# Designing a minibinder against a DUF6036 domain-containing protein

The target is a DUF6036 domain-containing protein from Armatimonadota.

Target sequence: MPSPEIDFQGIVRQLTTANIRFVVIGGVAMNLHGADNLTTDMDISFARDRENAVALAKLLSAQNARPRGFPADLPFVIDAQVFRNSTNLTLDTDWGSFDMLAEPDGVDGFEGLWDRAVVMEVDELAVRVASIPDLIAMKRAADRPKDREHIMQLEALQRLQSSAA

Starting binder: QTAYEELKEFAEENGIELFRREFRDPASFRNDDEVFAIVLRVLKALVANGIPFPDVRVRLDDEGKHVLVTFRTRDNDRMSLKLPLKQ

Backbone model:
């Protein structure tokens, strides 16, 4: 049984139980589609409406969330306003690295990602995972050297899924 | 050297544009030195992490109990950080 480097199943359970609207993106999303990449971060897209921001603030405060890279003695407050006013949050949490994007580059915002997302079963929970075309679009917008290899993997997965029966 | 002058010098040395109109309402800042010192600490950490940001906006919440520091990254991403002030 492989030991995950981050407990994404536990994180997904907590997000889902809190009624948070989110879409799994990034390396975990690729692996859920069948890639086999090493990933150490949890990445999500999130809705910034008031109800979702309140739920996120409660959950992430309970996980001692802090902006990554700041001195430990800075007493950051994690409340709904932080999630309402941010499009990008890179957090250190009790879960580990947790990255959140309200408006990822390459796509048309959270609601588009949500509507196109593939619903997958993860540990008996229904989880929205970004579609392969949206993952490709986000990787193309990022345009980093390793993103080219990731795009090739995603295109191969997409070809397999689109094969005629 | 005042906290404001330190903050301004640091921002200029690092190419950070501080959006000053939020600083033009003195009634909004109960303790200006504390606000400037907190912002300076946040900016120093951002620079140390190599996060590019073309501007930084600073305000207090309506009750004057927290400072909000909002900055944009180069790709129009926005992060808002919230810190309490002493009474």
């Amino acid at each position: 049984m492989p030991s995950p480097e981050i407990d994404f199943q536990g994180i997904v359970r907590q997000l889902t139980t809190a009624n948070i609207r989110f879409v799994v993106i990034g390396g975990v999303a690729m692996n859920l589609h069948g890639a086999d990449n090493l990933t150490t971060d949890m990445d999500i897209s999130f809705a910034r409406d008031r109800e979702n921001a309140v739920a996120l603030a409660k959950l992430l405060s309970a996980q001692n969330a802090r902006p990554r890279g700041f001195p430990a003695d800075l007493p950051f407050v994690i409340d709904a306003q932080v999630f309402r006013n941010s499009t990008n949050l890179t957090l250190d949490t009790d879960w580990g690295s947790f990255d959140m994007l309200a408006e990822p580059d390459g796509v048309d915002g959270f609601e588009g990602l949500w509507d196109r997302a593939v619903v997958m079963e993860v540990d008996e929970l229904a989880v929205r995972v970004a579609s392969i075309p949206d993952l490709i679009a986000m990787k193309r917008a990022a345009d980093r050297p390793k993103d080219r290899e990731h795009i090739m993997q995603l295109e191969a997965l997409q070809r397999l899924q689109s094969s005629a029966a | 050297q005042t906290a404001y002058e330190e903050l301004k010098e640091f921002a200029e040395e690092n190419g950070i544009e501080l959006f000053r109109r939020e600083f033009r309402d003195p009634a909004s800042f109960r303790n200006d030195d504390e606000v400037f010192a907190i912002v300076l600490r946040v900016l120093k950490a951002l620079v140390a992490n190599g996060i590019p940001f073309p501007d930084v906006r600073v305000r207090l919440d309506d009750e004057g109990k927290h400072v909000l520091v909002t900055f944009r990254t180069r790709d129009n991403d926005r992060m808002s950080l919230k810190l309490p002030l002493k009474q």

All structures and binding effects here are computed estimates, untested by experiment.

## 1. Positions 49, 79 and 82

The binder bearing asparagine 49 to alanine, methionine 79 to threonine and lysine 82 to arginine is predicted to bind far less tightly than the starting design, our reference. No reliable pose emerges. In the reference, helical Asn49 hydrogen-bonds to the backbone of target Gly69, which alanine's side chain cannot do. On the binder's fourth strand, Met79 touches target Leu89 and Lys82 pairs with target Asp79.

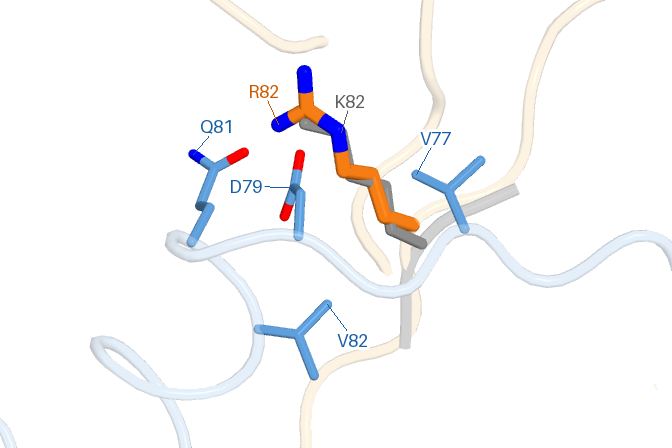
Lysine 82 to arginine on the earlier pose, near target Val77, Asp79 and Gln81, with the old side chain gray, the new orange and target residues blue. Dashes in these pictures mark polar contacts in a single prediction; a bond that most other predictions lack is treated as absent in the text.

## 2. Positions 68, 76 and 81

Leucine 68 to asparagine, asparagine 76 to valine and leucine 81 to phenylalanine give a severely compromised binder in the model. Its placement is uncertain. Binder Leu68 normally rests against target Gln81, while Leu81 sits among the target's loop residues Pro67, Phe70 and Phe76. Phenylalanine keeps the hydrophobic character but may be too bulky there.

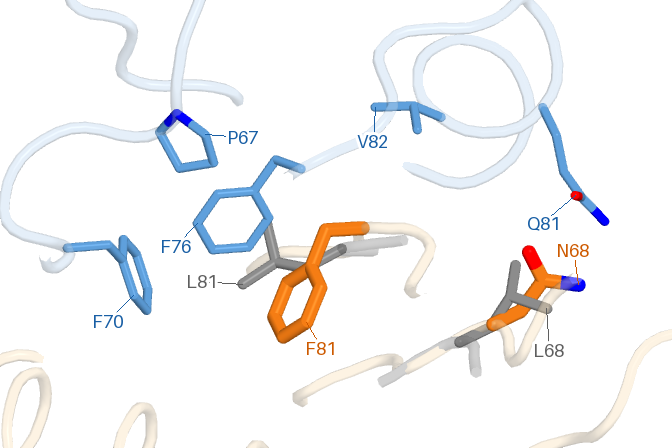
Leucine 81 to phenylalanine and leucine 68 to asparagine on the earlier pose, with target Pro67, Phe70, Phe76 and Gln81.

## 3. Positions 80, 81 and 82

With serine 80 to tyrosine, leucine 81 to phenylalanine and lysine 82 to leucine, predicted binding deteriorates sharply. Binder Phe81 keeps leucine's partners, and Tyr80 trades a hydrogen bond to target Asn85 for one to target Gln81. Binder Leu82 preserves backbone pairing with target Val77 but forfeits the salt bridge to Asp79, a plausible cost. Binder Leu68 and Met79 also lose contact.

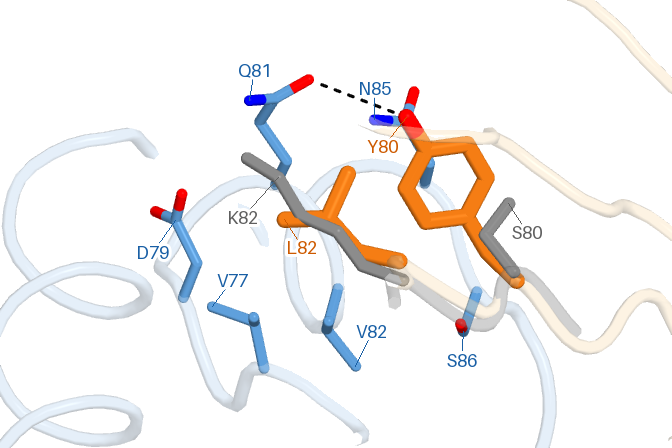
Lysine 82 to leucine and serine 80 to tyrosine, with target Val77, Asp79, Gln81 and Asn85.

## 4. Positions 68, 77 and 83

The design carrying leucine 68 to glutamine, aspartate 77 to serine and leucine 83 to tyrosine is expected to bind less tightly than the reference. Binder Gln68 only grazes target Gln81. Binder Ser77 removes a negative charge near target Asp105, but also a hydrogen bond to Asn88. These losses may outweigh the contact that binder Tyr83 adds with target Pro75.

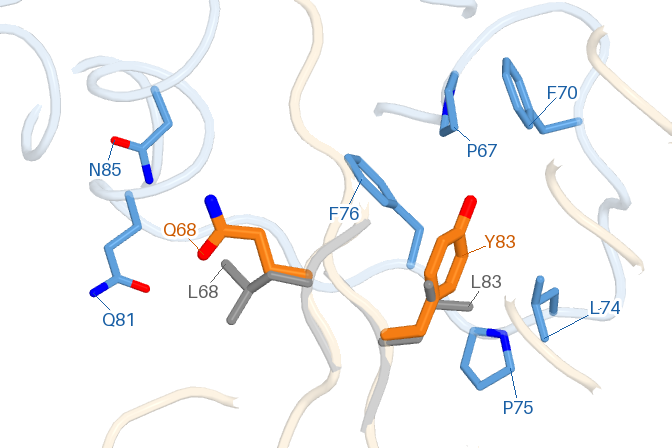
Leucine 83 to tyrosine and leucine 68 to glutamine, with target Leu74, Pro75, Phe76 and Gln81.

## 5. Positions 42, 78 and 80

The variant with valine 42 to alanine, arginine 78 to aspartate and serine 80 to arginine models as a much poorer binder. It finds no dependable pose. Binder Val42 had covered target Phe70, and Arg78 and Ser80 had hydrogen-bonded to the backbone of target Asn85. Reversing a positive charge near target Arg48 looks attractive, but does not rescue this combination.

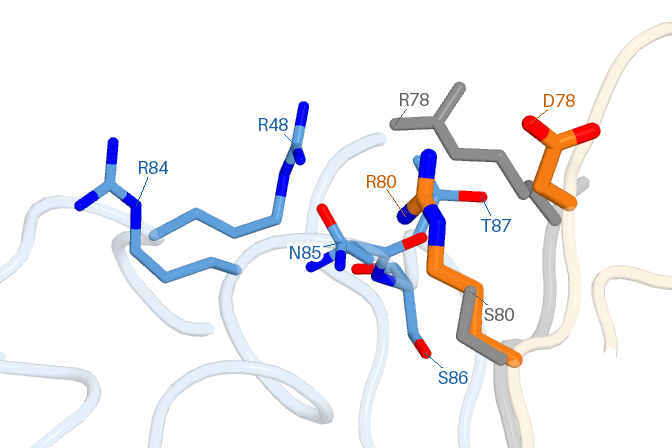
Arginine 78 to aspartate and serine 80 to arginine on the earlier pose, with target Arg48, Asn85 and Thr87.

## 6. Positions 41, 49 and 79

For arginine 41 to methionine, asparagine 49 to valine and methionine 79 to glutamine, computed binding falls steeply. The complex is poorly defined. Methionine cannot reproduce helical Arg41's salt bridge to target Asp73, nor valine the hydrogen bond to target Gly69, so the helix presumably loses polar anchoring at both positions.

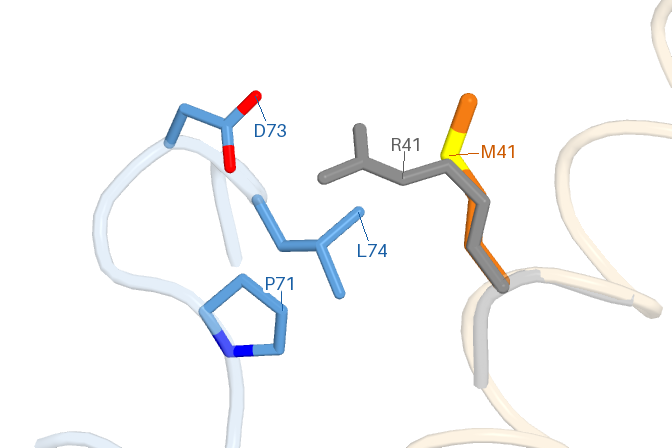
Arginine 41 to methionine on the earlier pose, with target Pro71, Asp73 and Leu74.

## 7. Positions 41, 77 and 83

A binder with arginine 41 to valine, aspartate 77 to glutamate and leucine 83 to alanine is predicted to engage far more weakly than the reference. No pose is trustworthy. Valine cannot pair with target Asp73, and glutamate retains the negative charge that lay near target Asp105. Alanine probably leaves a gap where binder Leu83 met target Leu74 and Phe76.

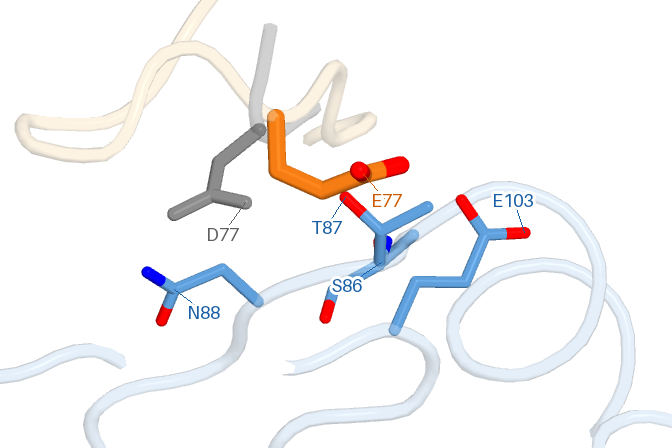
Aspartate 77 to glutamate on the earlier pose, with target Thr87, Asn88 and Glu103.

## 8. Positions 45, 78 and 81

Alanine 45 to threonine, arginine 78 to asparagine and leucine 81 to glutamine yield a badly impaired binder in the prediction. The model cannot place it with confidence. Binder Ala45 and Leu81 both lie against target Phe70 in the reference, so making them polar may spoil the same hydrophobic patch from helix and strand alike.

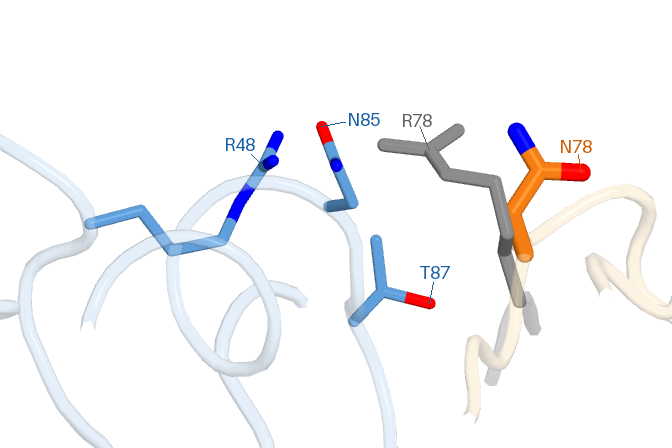
Arginine 78 to asparagine on the earlier pose, with target Arg48, Asn85 and Thr87.

## 9. Positions 41, 66 and 82

After arginine 41 to tyrosine, histidine 66 to alanine and lysine 82 to proline, modeled binding drops heavily. The pose is unresolved. Binder His66 only brushed target Val77, whereas Lys82 paired with its backbone. Proline lacks an amide hydrogen and likely disrupts that pairing. The charges that met target Asp73 and Asp79 are also gone.

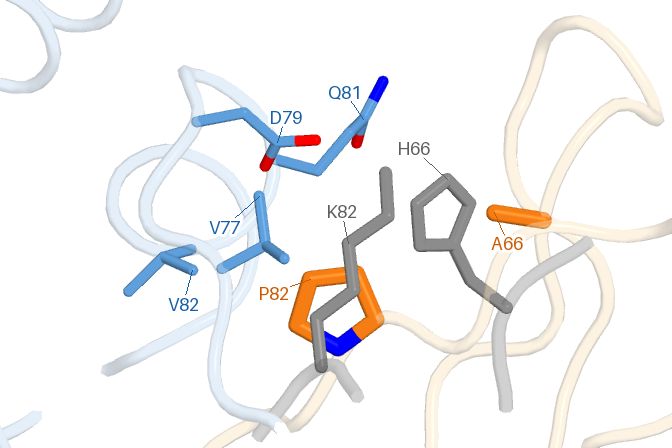
Lysine 82 to proline and histidine 66 to alanine, with target Val77, Asp79 and Gln81.

## 10. Positions 42, 59 and 83

The binder bearing valine 42 to alanine, arginine 59 to glutamate and leucine 83 to arginine is expected to hold less tightly than the reference. It docks differently, with Ala42 touching target Phe70 and Pro71, and Glu59 losing arginine's faint contacts. Binder Arg83 reaches target Asp73 but abandons Leu74 and Phe76, suggesting that a salt bridge is poor compensation for hydrophobic packing here.

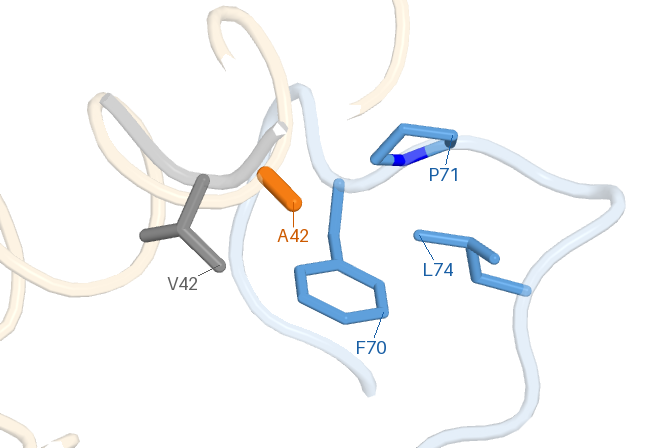
Valine 42 to alanine, with target Phe70, Pro71 and Leu74.

## 11. Positions 42, 83 and 84

The combination of valine 42 to lysine, leucine 83 to isoleucine and proline 84 to glutamate is computed to be a far weaker binder. No convincing complex forms. Charges now replace side chains that lay against target Phe70 and Pro75, which may be costly. The subtler change at binder position 83 cannot be judged separately.

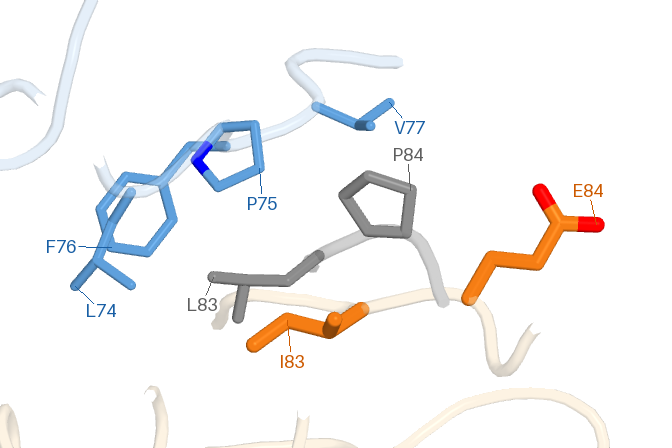
Leucine 83 to isoleucine and proline 84 to glutamate on the earlier pose, with target Leu74, Pro75 and Phe76.

## 12. Positions 45, 49 and 80

With alanine 45 to lysine, asparagine 49 to glutamine and serine 80 to arginine, predicted binding worsens greatly. The binder shifts, and Arg80 takes the target partners that Lys82 has in the reference, Val77 and Asp79, suggesting a slipped strand register. Binder Lys45 leaves target Phe70, perhaps for lack of room, and Gln49 misses the hydrogen bond to target Gly69.

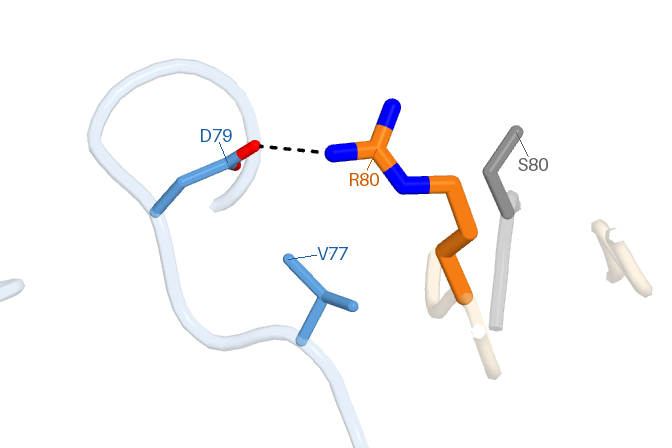
Serine 80 to arginine, with the old binder laid onto the new pose beside target Val77 and Asp79.

## 13. Positions 77, 78 and 81

The design with aspartate 77 to glycine, arginine 78 to lysine and leucine 81 to alanine is modeled as binding much less tightly than the reference. Position 78 loses its backbone pairing with target Thr87 and Asn88, possibly because the neighboring glycine loosens the strand. Binder Ala81 keeps target Phe76 but no longer reaches Pro67 or Phe70.

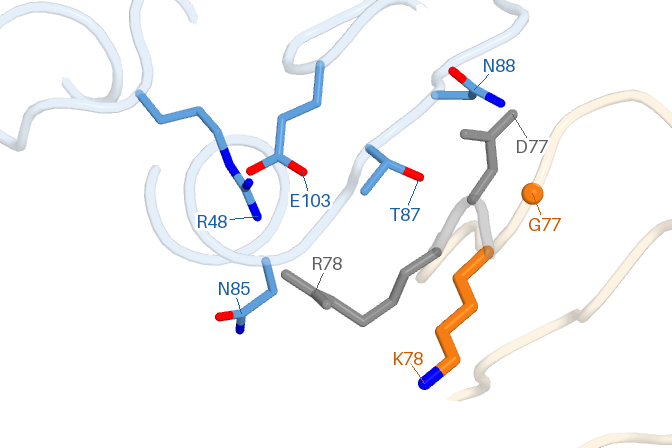
Arginine 78 to lysine and aspartate 77 to glycine, with target Arg48, Thr87 and Asn88.

## 14. Positions 41, 68 and 78

Arginine 41 to methionine, leucine 68 to isoleucine and arginine 78 to lysine produce a weaker predicted binder. Here Lys78 keeps the backbone pairing, so lysine itself need not break it, although the hydrogen bond to target Asn85 goes. Binder Met41 touches target Leu74 without bridging to Asp73, and Ile68 scarcely reaches target Gln81. Any of these losses could contribute.

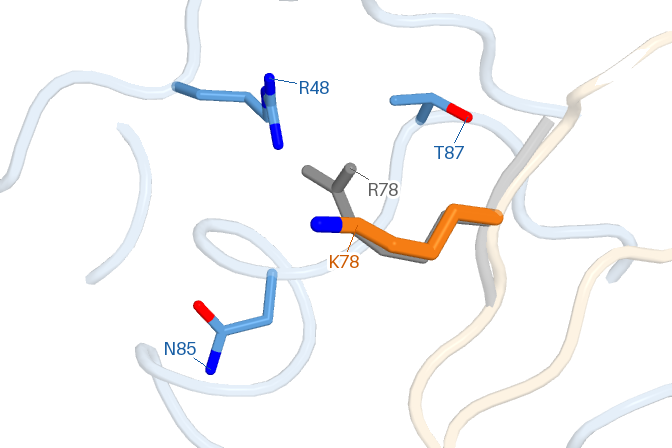
Arginine 78 to lysine, with target Arg48, Asn85 and Thr87.

## 15. Positions 41, 66 and 79

For arginine 41 to tryptophan, histidine 66 to leucine and methionine 79 to tyrosine, expected binding declines drastically. The binder adopts another pose, with Trp41 against target Phe76 and Val82, Tyr79 against target Pro71, and Leu66 out of contact. The new rings find hydrophobic partners, but apparently at the expense of the original arrangement.

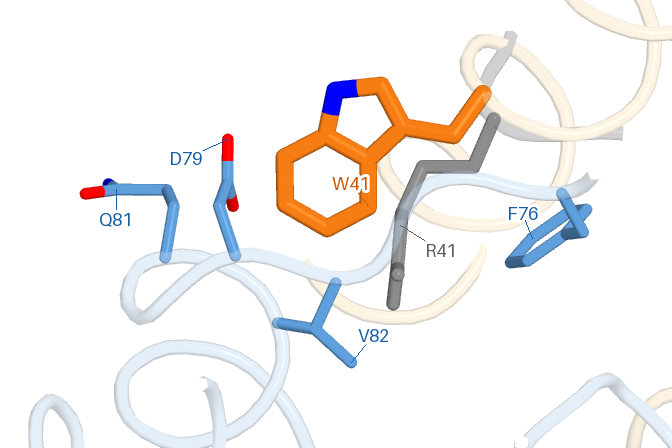
Arginine 41 to tryptophan, with the old binder laid onto the new pose beside target Phe76 and Val82.

## 16. Positions 51, 68 and 77

The binder bearing isoleucine 51 to glutamate, leucine 68 to arginine and aspartate 77 to lysine is predicted to bind more tightly than the reference. Binder Lys77 turns a likely repulsion from target Asp105 into a salt bridge, though the hydrogen bond to Asn88 goes. On the third strand, Arg68 keeps its contact with target Gln81 and adds a salt bridge to Asp79. Loop position 51 stays clear of the target.

Better charge matching is the likely explanation, though no replacement is isolated. All three carry forward in the new reference.

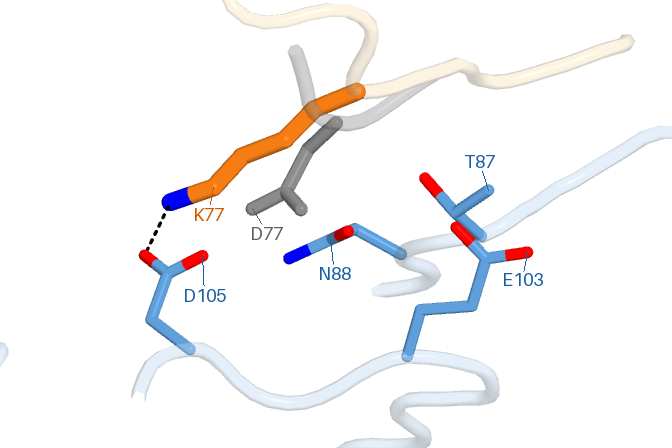
Aspartate 77 to lysine, with target Asn88, Glu103 and Asp105.

## 17. Positions 42, 68 and 76

The variant with valine 42 to arginine, arginine 68 to glutamate and asparagine 76 to aspartate models as severely weakened relative to this reference. Its pose is uncertain. Glutamate would repel target Asp79 where arginine paired with it, and binder Arg42 may crowd target Phe70. Binder Asn76 had only grazed target Thr87. The reference stands.

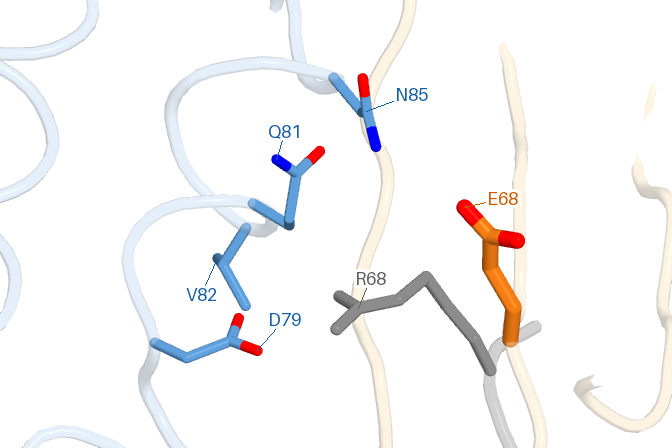
Arginine 68 to glutamate on the earlier pose, with target Asp79, Gln81 and Asn85.

## 18. Positions 46, 80 and 84

With leucine 46 to lysine, serine 80 to asparagine and proline 84 to alanine, predicted binding improves on the reference. Binder Ala84 forms a backbone hydrogen bond with target Pro75, presumably using the amide hydrogen that proline lacks. Binder Asn80 adds contact with target Val82, and Lys46 still lies against target Phe70, probably through its aliphatic stem.

Binder Ile38 and Leu83 also gain contacts around target Pro75, while Arg78 loses its hydrogen bond to target Asn85. The credit cannot be divided, and all three replacements are kept.

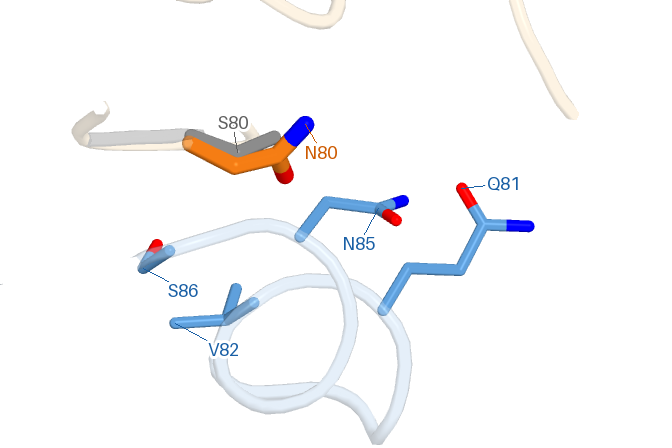
Serine 80 to asparagine, with target Val82, Asn85 and Ser86.

## What this target wants

The best design combines the replacements from designs 16 and 18, and has a confidently modeled interface.

Final binder: QTAYEELKEFAEENGIELFRREFRDPASFRNDDEVFAIVLRVLKAKVANGEPFPDVRVRLDDEGKHVRVTFRTRDNKRMNLKLALKQ

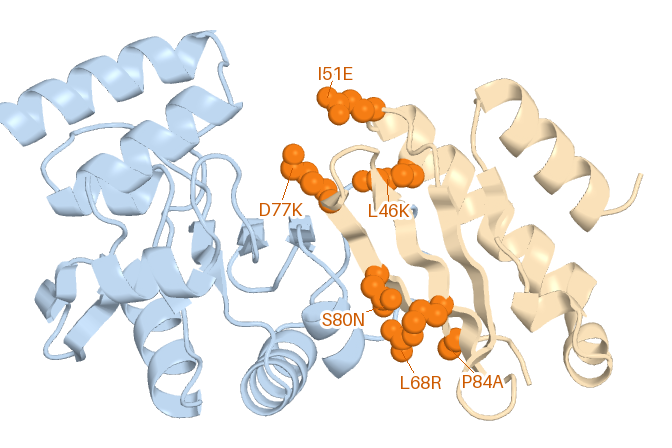
The final complex, with the target pale blue, the binder pale orange and side chains that differ from the start as orange spheres.

The replacements always came in groups, so these preferences are inferences. The predictions favor a binder strand that pairs through its backbone at 78, 82 and 84, with no proline at the latter two. Leucines at 81 and 83 suit the target's hydrophobic loop from Pro67 to Phe76, and Asn80 fits against target Val82 and Asn85.

On the binder's helix, the models favor compact Val42 and Ala45 against target Phe70, with Lys46 tolerated alongside. Ile38 covers target Leu74 and Pro75, and Asn49 holds the backbone of target Gly69.

Positive side chains are favored opposite the target's aspartates: Arg41 for Asp73, Arg68 and Lys82 for Asp79, and Lys77 for Asp105. The predictions argue against neutral or acidic residues at these positions, long charged side chains at 42 or 45, and shrinking, enlarging or adding polarity to the leucines at 81 and 83.